A binder for this site on elongation factor 1-beta from Nitrososphaerota faces a mixed chemical problem. Strands carry hydrophobic side chains among acidic and basic ones, and both ends of the chain lie close by. Covering the oily groups means finding partners for the polar groups that lose their water along with them. All structures and effects described here were computed, and none rests on a binding measurement.

The target, possibly one domain of the protein: MAKVLMLIRVMPSDETVDLDGLVDKISKGLPEGIELRESKREPIAFGAESLLMAFTMPDEEGHAYALEEYLRSFPEIQEFVTEFVTRI

The starting antibody Fv: VH: QVQLVESGGGLVKPGGSLRLSCAASGFTISEATMNWVRQAPGKGLEWVGRIDYDPDGATTDHAAPVKGRFAISRDDSENTLYLQMNSLKTEDTAVYYCTTNLFEFAGSPLQVPSVWGQGTMVTVSS VL: DIQMTQSPSSLSASVGDRVTITCRAGQSISKRLNWYQQKPGKAPKLLIYAAKHLQSGVPSRFSGSGSGTDFTLTISSLQREDFATYYCQQDRGYDSFGGGTKVEIK

The predicted pose of the binder on its target:
């Protein structure tokens, strides 16, 4: 099955969010077929950080939507942006 | 450090067979999607096929002009990708490349390295 | 298969010129479009992935844009080393490449 890499930037709801804990929560409940390959903190401003998260999934309709709906379920996430999707 | 090297090209008559090899170093091919792409002399790039990595076994796909005639496989112990070409036609004459996209998380911004071999020439001629 | 129509097939330009190459997909591919550069006797080199993202080591004079069916590669100020053939490639379905654009010295 062909796979895609989906890179998502996650902005936490505030600076008190435990980003390592959030990564754990996200990875444990991922929809079927979706894997978290890597995550990385990136500074944005004044000590605030975002999560850059690399997911892989089958190159089929529905997986990206399922991941986005899953991420919307987290109150710790203020917003997220898909940076890109590319075949790997 | 990461490298792909194609070999096995040569001159073959129409209807003949040939097996190309693509030796990989610097990464494990059983954990990557591997592609074959060809280029006829003076012509553009044409995708030939792909082998995916799957927990339950490898899935392959082929372009319509080669479906049923070409087969992609890999040998994990030799870290080598293969293209078996049967029932060769003159229009299969081309340089054959193996290629893959890897993901590298180290840089900023993040990168998706595209790795290509230097190619091996296949000539189908009487 | 998703057909890719690339234009022009060739062009002549001088060092310093702004060069624009276009690629049209036969159906929507979202932003699933890559650009490659190829010099004679060499393997293709990835310039841009996901329509607009510049690969590491690629000069900033290269840029990509588009979504859906219409895509553009722009070289803002052509350099001597940019004389090459350029290919678009979609990866939404089975891979397919545009026919190529040869950029030649005027």
């Amino acid at each position: 099955m062909a796979k895609v890499l989906m890179l998502i930037r996650v902005m936490p709801s505030d600076e008190t969010v435990d980003l390592d804990g959030l990564v754990d929560k996200i990875s444990k409940g991922l929809p079927e077929g979706i894997e978290l390959r890597e995550s990385k903190r990136e500074p944005i401003a004044f000590g605030a950080e975002s999560l850059l998260m690399a997911f892989t999934m089958p190159d089929e309709e529905g997986h990206a939507y399922a991941l986005e709906e899953y991420l919307r379920s987290f109150p710790e996430i203020q917003e997220f942006v898909t940076e890109f999707v590319t075949r790997i | 450090q990461v490298q792909l090297v194609e070999s096995g090209g040569g001159l073959v008559k129409p209807g003949g067979s040939l097996r190309l090899s693509c030796a990989a170093s610097g990464f494990t091919i059983s954990e990557a999607t591997m592609n074959w792409v060809r280029q006829a002399p003076g012509k553009g790039l044409e995708w030939v096929g792909r082998i995916d990595y799957d927990p339950d076994g490898a899935t392959t796909d082929h372009a319509a002009p080669v479906k049923g005639r070409f087969a992609i496989s890999r040998d994990d112990s030799e870290n080598t990708l293969y293209l078996q070409m049967n029932s060769l036609k003159t229009e299969d004459t081309a340089v054959y490349y193996c290629t893959t996209n890897l993901f590298e998380f180290a840089g900023s911004p993040l990168q998706v390295p595209s790795v290509w071999g230097q190619g091996t020439m296949v000539t189908v001629s009487s | 298969d998703i057909q890719m129509t690339q234009s022009p097939s060739s062009l002549s330009a001088s060092v310093g010129d702004r060069v624009t190459i276009t690629c049209r997909a036969g159906q929507s591919i979202s932003k699933r479009l890559n650009w490659y550069q190829q010099k004679p006797g060499k393997a293709p080199k990835l310039l841009i992935y996901a329509a607009k993202h510049l690969q590491s080591g690629v000069p900033s004079r290269f840029s990509g844009s588009g979504s859906g069916t219409d895509f553009t590669l722009t070289i803002s100020s052509l350099q001597r080393e940019d004389f090459a053939t350029y290919y678009c490639q979609q990866d939404r379905g089975y891979d397919s490449f545009g026919g190529g654009t040869k950029v030649e010295i005027k």

Binder residues carry H: or L: for the heavy or light chain, and target residues have no prefix. Numbering is sequential along each chain. Each step was built on and compared with the reference, the best design up to that point.

## Step 1: H:D52P/L:R32H

H:Asp52 hydrogen-bonded to the backbone of Met1 and Ala2. L:Arg32 formed a salt bridge with Asp59 and lay against Val85, near the like-charged Arg87. Replacing both was predicted to weaken binding greatly, and no reliable complex emerged. Proline cannot supply aspartate's side-chain bonds, and histidine is shorter than arginine and mostly neutral, so either could have been responsible.

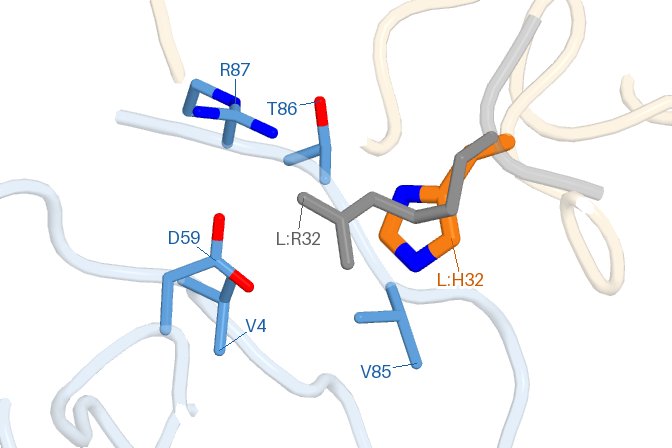
L:R32H near Asp59, Val85 and Arg87, with the old side chain gray, the new one orange and target residues blue. The close-ups each come from a single predicted structure, whose polar contacts are dashed; only those that persist from model to model count as bonds in the text.

## Step 2: L:S30G

L:Ser30 had no lasting contact with the target. Predicted binding was essentially unchanged. Glycine made no contact either, suggesting that this position lay outside the interface.

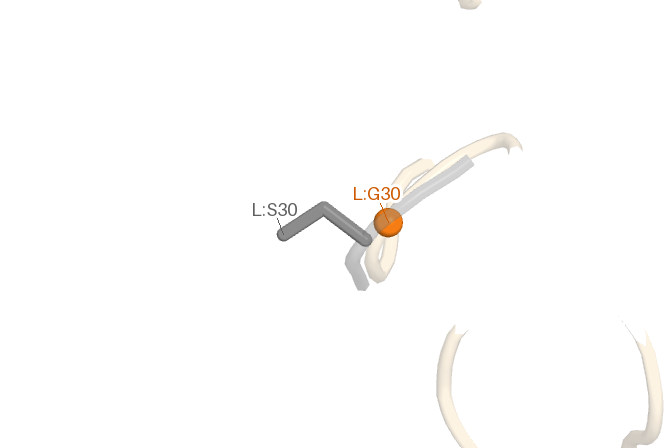
L:S30G, with no target residue near enough to draw.

## Step 3: H:G107L/L:D95I

H:Gly107 grazed Lys40, while L:Asp95 paired with Arg87. The variant was predicted to weaken binding sharply, leaving its placement uncertain. Isoleucine removed a counter-charge for Arg87, and leucine may have crowded the heavy-chain loop.

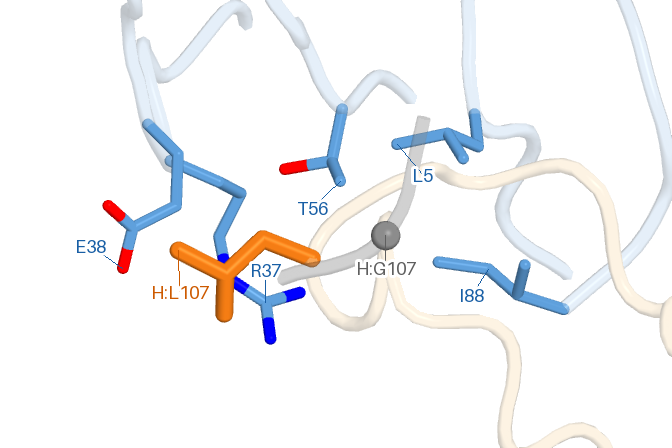
H:G107L laid onto the reference pose, with Leu5, Arg37, Glu38, Thr56 and Ile88.

## Step 4: H:S108K/L:R32W/L:H53L

H:Ser108 had no regular partner, L:Arg32 bridged to Asp59, and L:His53 bonded to the Glu83 backbone while resting on Phe84. Together the mutations were predicted to weaken binding severely. No dependable model resulted, but neither tryptophan nor leucine could have reproduced the polar pairings they displaced.

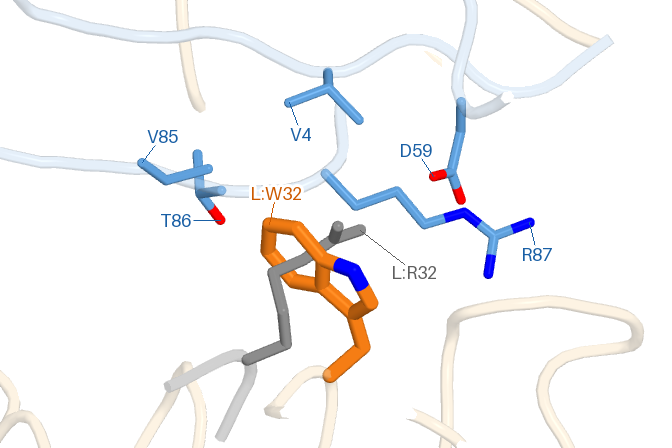
L:R32W beside Asp59, Val85 and Arg87.

## Step 5: H:A32Y

H:Ala32, in CDR-H1, made no consistent target contact. Tyrosine here was predicted to strengthen binding, and the variant became the reference. The ring reached Ile88, the target's last residue. Neighboring H:Thr33 gained a backbone-to-backbone hydrogen bond with Ile88, and H:Leu110 settled against Phe84. The larger side chain probably helped seat the target's C-terminus.

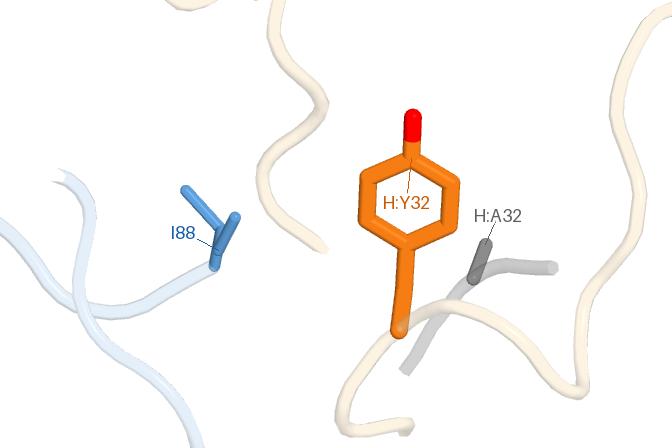
H:A32Y next to Ile88.

## Step 6: H:F105I/L:H53R

H:Phe105 spread over Glu38, Ser39, Lys40 and Ala54, with a backbone bond to Lys40. L:His53 touched Glu83 and Phe84. This pair was predicted to weaken binding. Arginine gained a salt bridge with Glu83, but isoleucine covered only Glu38 and Leu52, and the Ile88 contacts from step 5 disappeared. A branched side chain may have covered the strand less well than a flat ring, although the arginine could also have contributed.

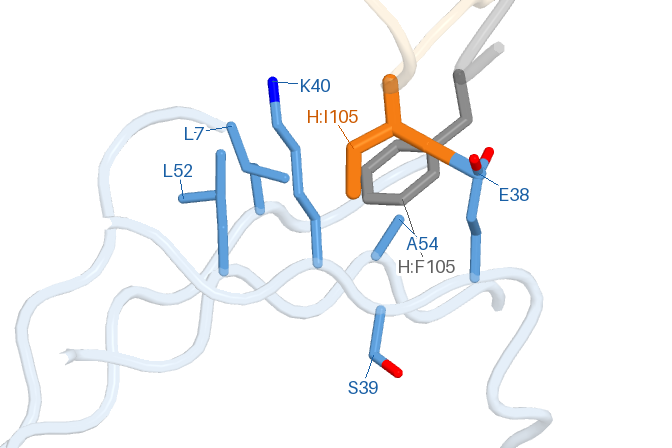
H:F105I among Glu38, Ser39, Lys40, Leu52 and Ala54.

## Step 7: H:D52A/H:F105L/L:R32T

H:Asp52 held the target's N-terminus, H:Phe105 covered Glu38 through Lys40, and L:Arg32 paired with Asp59. Changing all three was predicted to weaken binding drastically, with no trustworthy arrangement of the complex. Three separate anchors had been trimmed at once, so their shares of the loss were unknown.

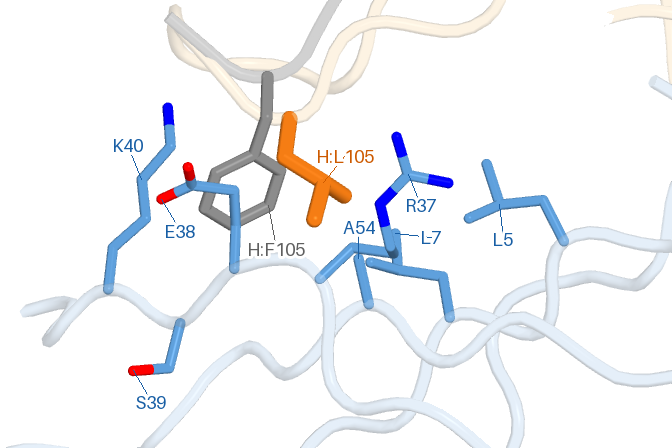
H:F105L laid onto the reference pose, near Glu38, Ser39, Lys40 and Ala54.

## Step 8: H:N101K/H:F103L/H:S108T

Within CDR-H3, H:Asn101 now only brushed Arg87 and Ile88, H:Phe103 lay on Leu5 and Ala54, and H:Ser108 skimmed Lys40. The combination was predicted to strengthen binding and was carried forward. Lysine hydrogen-bonded to Thr86 and the Arg87 backbone, leucine retained Leu5, and threonine lightly touched Lys40 and Glu42. L:Arg92 gained a backbone bond to Arg87, although the Ile88 contacts from step 5 were lost, as was H:Val112 packing on Thr86. Lysine's long reach to polar partners offered a plausible explanation, but no mutation was tested alone.

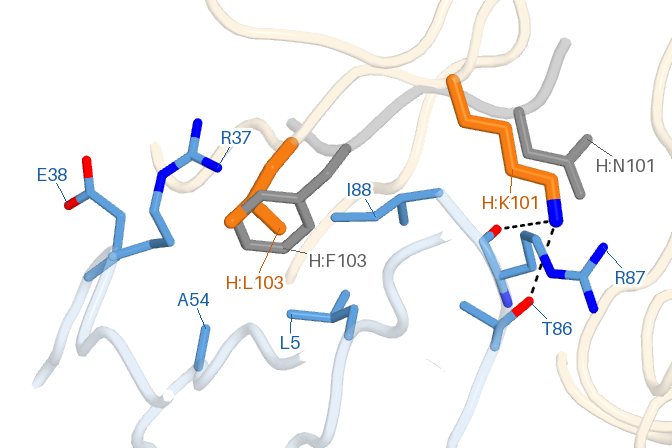
H:F103L and H:N101K, with Leu5, Ala54, Thr86, Arg87 and Ile88.

## Step 9: H:A106W/L:D95W

H:Ala106 had no stable contact, whereas L:Asp95 formed its salt bridge with Arg87. The two tryptophans were predicted to weaken binding greatly, and the complex could not be modelled with confidence. As in step 3, Arg87 had lost its acidic partner, though added bulk at either position may also have mattered.

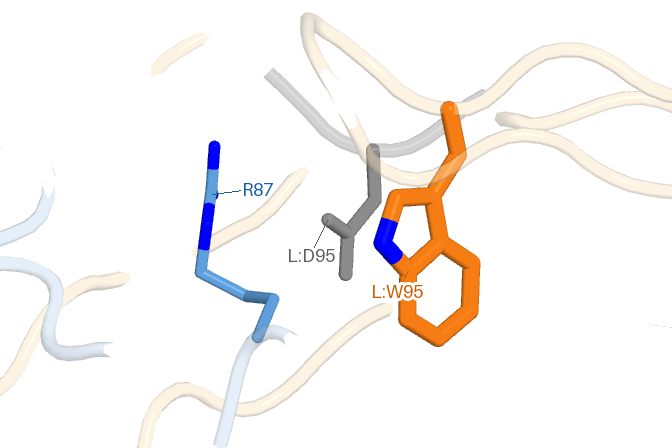
L:D95W beside Arg87.

## Step 10: H:T108D

H:Thr108 sat at the fringe of Lys40 and Glu42. Aspartate left predicted binding about the same, so threonine stayed. The new carboxylate lay near the like-charged Glu42, while L:Asp91 gained a hydrogen bond to Thr86. These effects may have cancelled, or both may have been small.

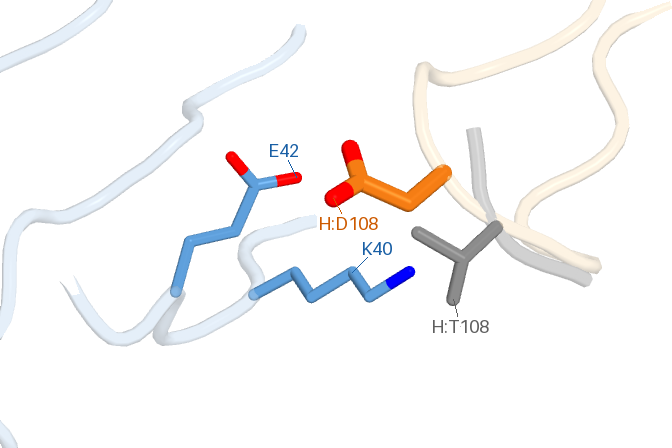
H:T108D with Lys40 and Glu42.

## Step 11: L:Y94D

L:Tyr94, in CDR-L3, had no persistent partner. The mutation was predicted to have little effect on binding and was set aside. Aspartate only grazed Arg87, apparently too loosely to help. Elsewhere L:Asp91 bonded to Thr86, L:Arg92 bridged to Asp59 and the H:Glu31 backbone bonded to Arg37, showing that extra modelled contacts need not bring a gain.

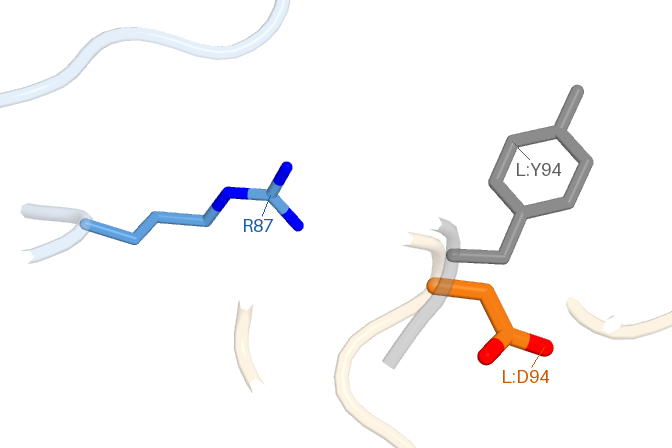
L:Y94D near Arg87.

## Step 12: H:K101W/H:G107Q

H:Lys101 bonded to Thr86 and the Arg87 backbone, and the H:Gly107 backbone bonded to Lys40. These mutations were predicted to weaken binding. Glutamine preserved the Lys40 bond, but tryptophan hardly reached Thr86, and L:Asp91 lost a bond to the Arg87 backbone. A new salt bridge from H:Glu31 to Arg37 did not compensate. The loss of lysine's hydrogen bonds seemed the likelier cause.

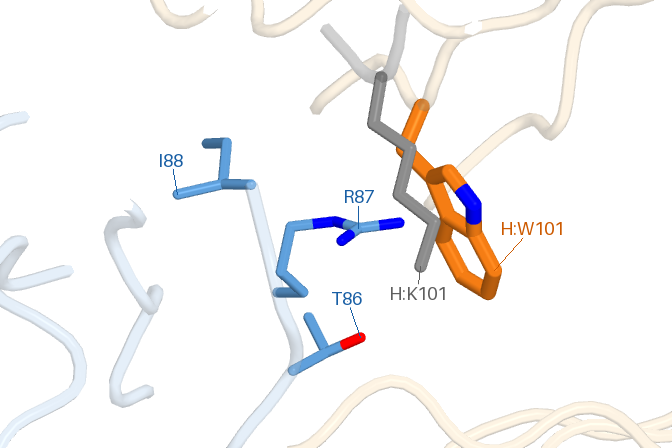
H:K101W with Thr86, Arg87 and Ile88.

## Step 13: H:E31K/L:Y94D

H:Glu31 made glancing contact with Arg37, and L:Tyr94 remained unengaged. The pair was predicted to strengthen binding and became the new reference. Lysine formed a salt bridge with Glu35, and H:Asp54 gained one with Lys3. L:Asp94 found no steady partner, though the L:Asp91 and L:Arg92 contacts of step 11 returned. Since L:Y94D alone had been neutral, the charge reversal probably supplied the benefit by pairing with Glu35.

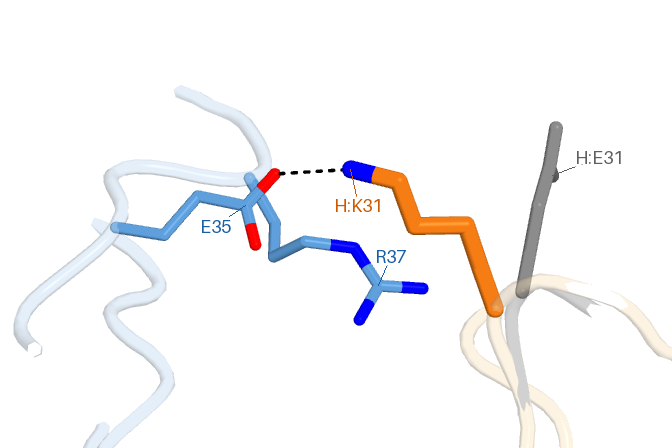
H:E31K with Glu35 and Arg37.

## Step 14: H:P109M

H:Pro109 lay in CDR-H3 without a regular target contact. No appreciable change in binding was predicted, and proline was retained. Methionine also found no partner. H:Thr108 lost a hydrogen bond it had by then formed with Lys40, which suggested that this bond mattered little.

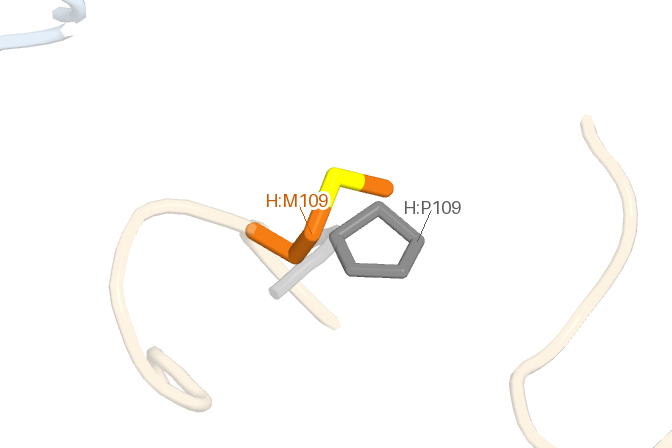
H:P109M, with no target residue within drawing range.

## Step 15: H:Y53R/L:Y49F/L:R92I

H:Tyr53 lay along Lys3 and hydrogen-bonded to Arg37. L:Tyr49 rested on Phe84, and L:Arg92 bridged to Asp59. The triple mutation was predicted to weaken binding. Phenylalanine kept the Phe84 contact, while isoleucine kept a backbone bond to Arg87 but lost Asp59. H:Arg53 paired with Glu35, close to the like-charged Arg37. Both salt bridges new in step 13 vanished, although H:Asp56 picked up Lys3. Losing tyrosine's fit, the Asp59 pairing or both could explain the decline.

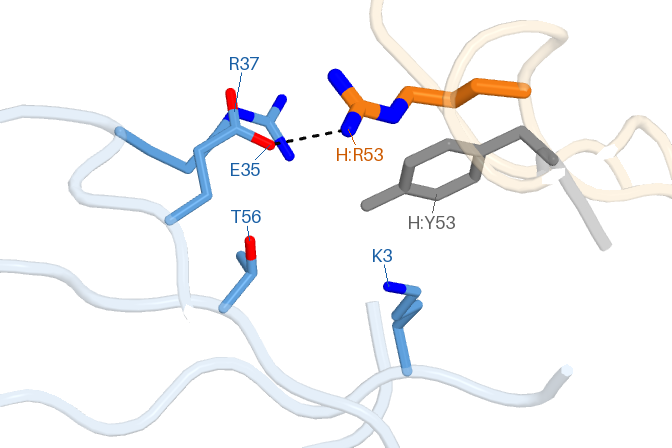
H:Y53R among Lys3, Glu35, Arg37 and Thr56.

## Step 16: H:Y53I/L:G93Y

H:Tyr53 touched Lys3 and Arg37, and the L:Gly93 backbone bonded to Arg87. The variant was predicted to weaken binding by a large margin. L:Tyr93 kept the backbone bond, and isoleucine still met Lys3 but could not bond to Arg37. The same two salt bridges disappeared, along with the bond from H:Asp52 to Met1. H:Tyr53 may therefore have organized its neighbors, though strain from replacing glycine remained possible.

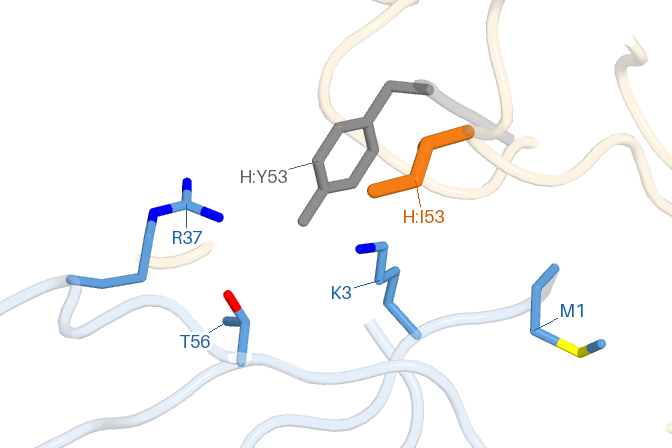
H:Y53I with Met1, Lys3, Arg37 and Thr56.

## The resulting design

The best design came from step 13 and carried H:E31K/H:A32Y/H:N101K/H:F103L/H:S108T/L:Y94D. It was predicted to bind far more strongly than the starting antibody, through a confidently modelled interface.

Its sequences: VH: QVQLVESGGGLVKPGGSLRLSCAASGFTISKYTMNWVRQAPGKGLEWVGRIDYDPDGATTDHAAPVKGRFAISRDDSENTLYLQMNSLKTEDTAVYYCTTKLLEFAGTPLQVPSVWGQGTMVTVSS VL: DIQMTQSPSSLSASVGDRVTITCRAGQSISKRLNWYQQKPGKAPKLLIYAAKHLQSGVPSRFSGSGSGTDFTLTISSLQREDFATYYCQQDRGDDSFGGGTKVEIK

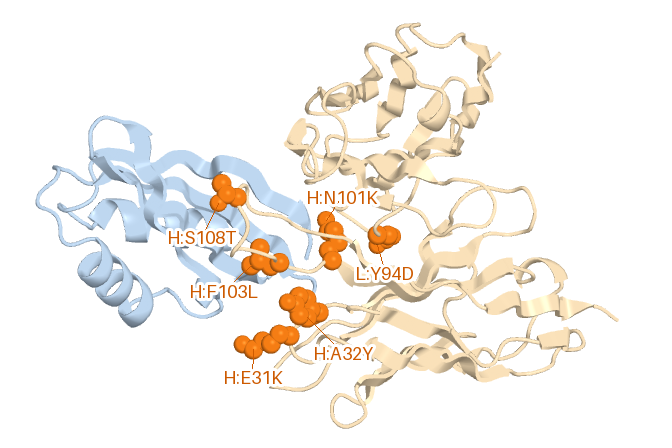
The whole final complex, with the target pale blue, the binder pale orange and side chains that differ from the start as orange spheres.

## What the target asked of a binder

The predictions favored a polar network around the target's C-terminal residues. L:Asp95 supplied a counter-charge for Arg87, while L:Asp91 and H:Lys101 bonded to Thr86 and the Arg87 backbone, and H:Thr33 to the Ile88 backbone. Arginines at L:32 and L:92 suited Asp59. Toward the N-terminus, the favored arrangement placed H:Asp52 at the Met1 and Ala2 backbone, H:Asp54 at Lys3, H:Tyr53 between Lys3 and Arg37, and H:Lys31 at Glu35.

Hydrophobic coverage came from H:Leu103 on Leu5, the H:Phe105 ring across Glu38 to Lys40, and H:Leu110 on Leu7. H:Leu110, H:Val112, L:Tyr49 and L:His53 surrounded Phe84. Tyrosine was preferred to alanine at H:32, although its Ile88 contact did not persist, and L:30, L:94, H:108 and H:109 tolerated the substitutions tested singly.

The predictions argued against trading charged or hydrogen-bonding anchors for hydrophobic or shorter side chains, especially at L:32, L:95, H:52 and H:53. Those warnings all came from combined mutations, so they were firmer as a pattern than for any single position.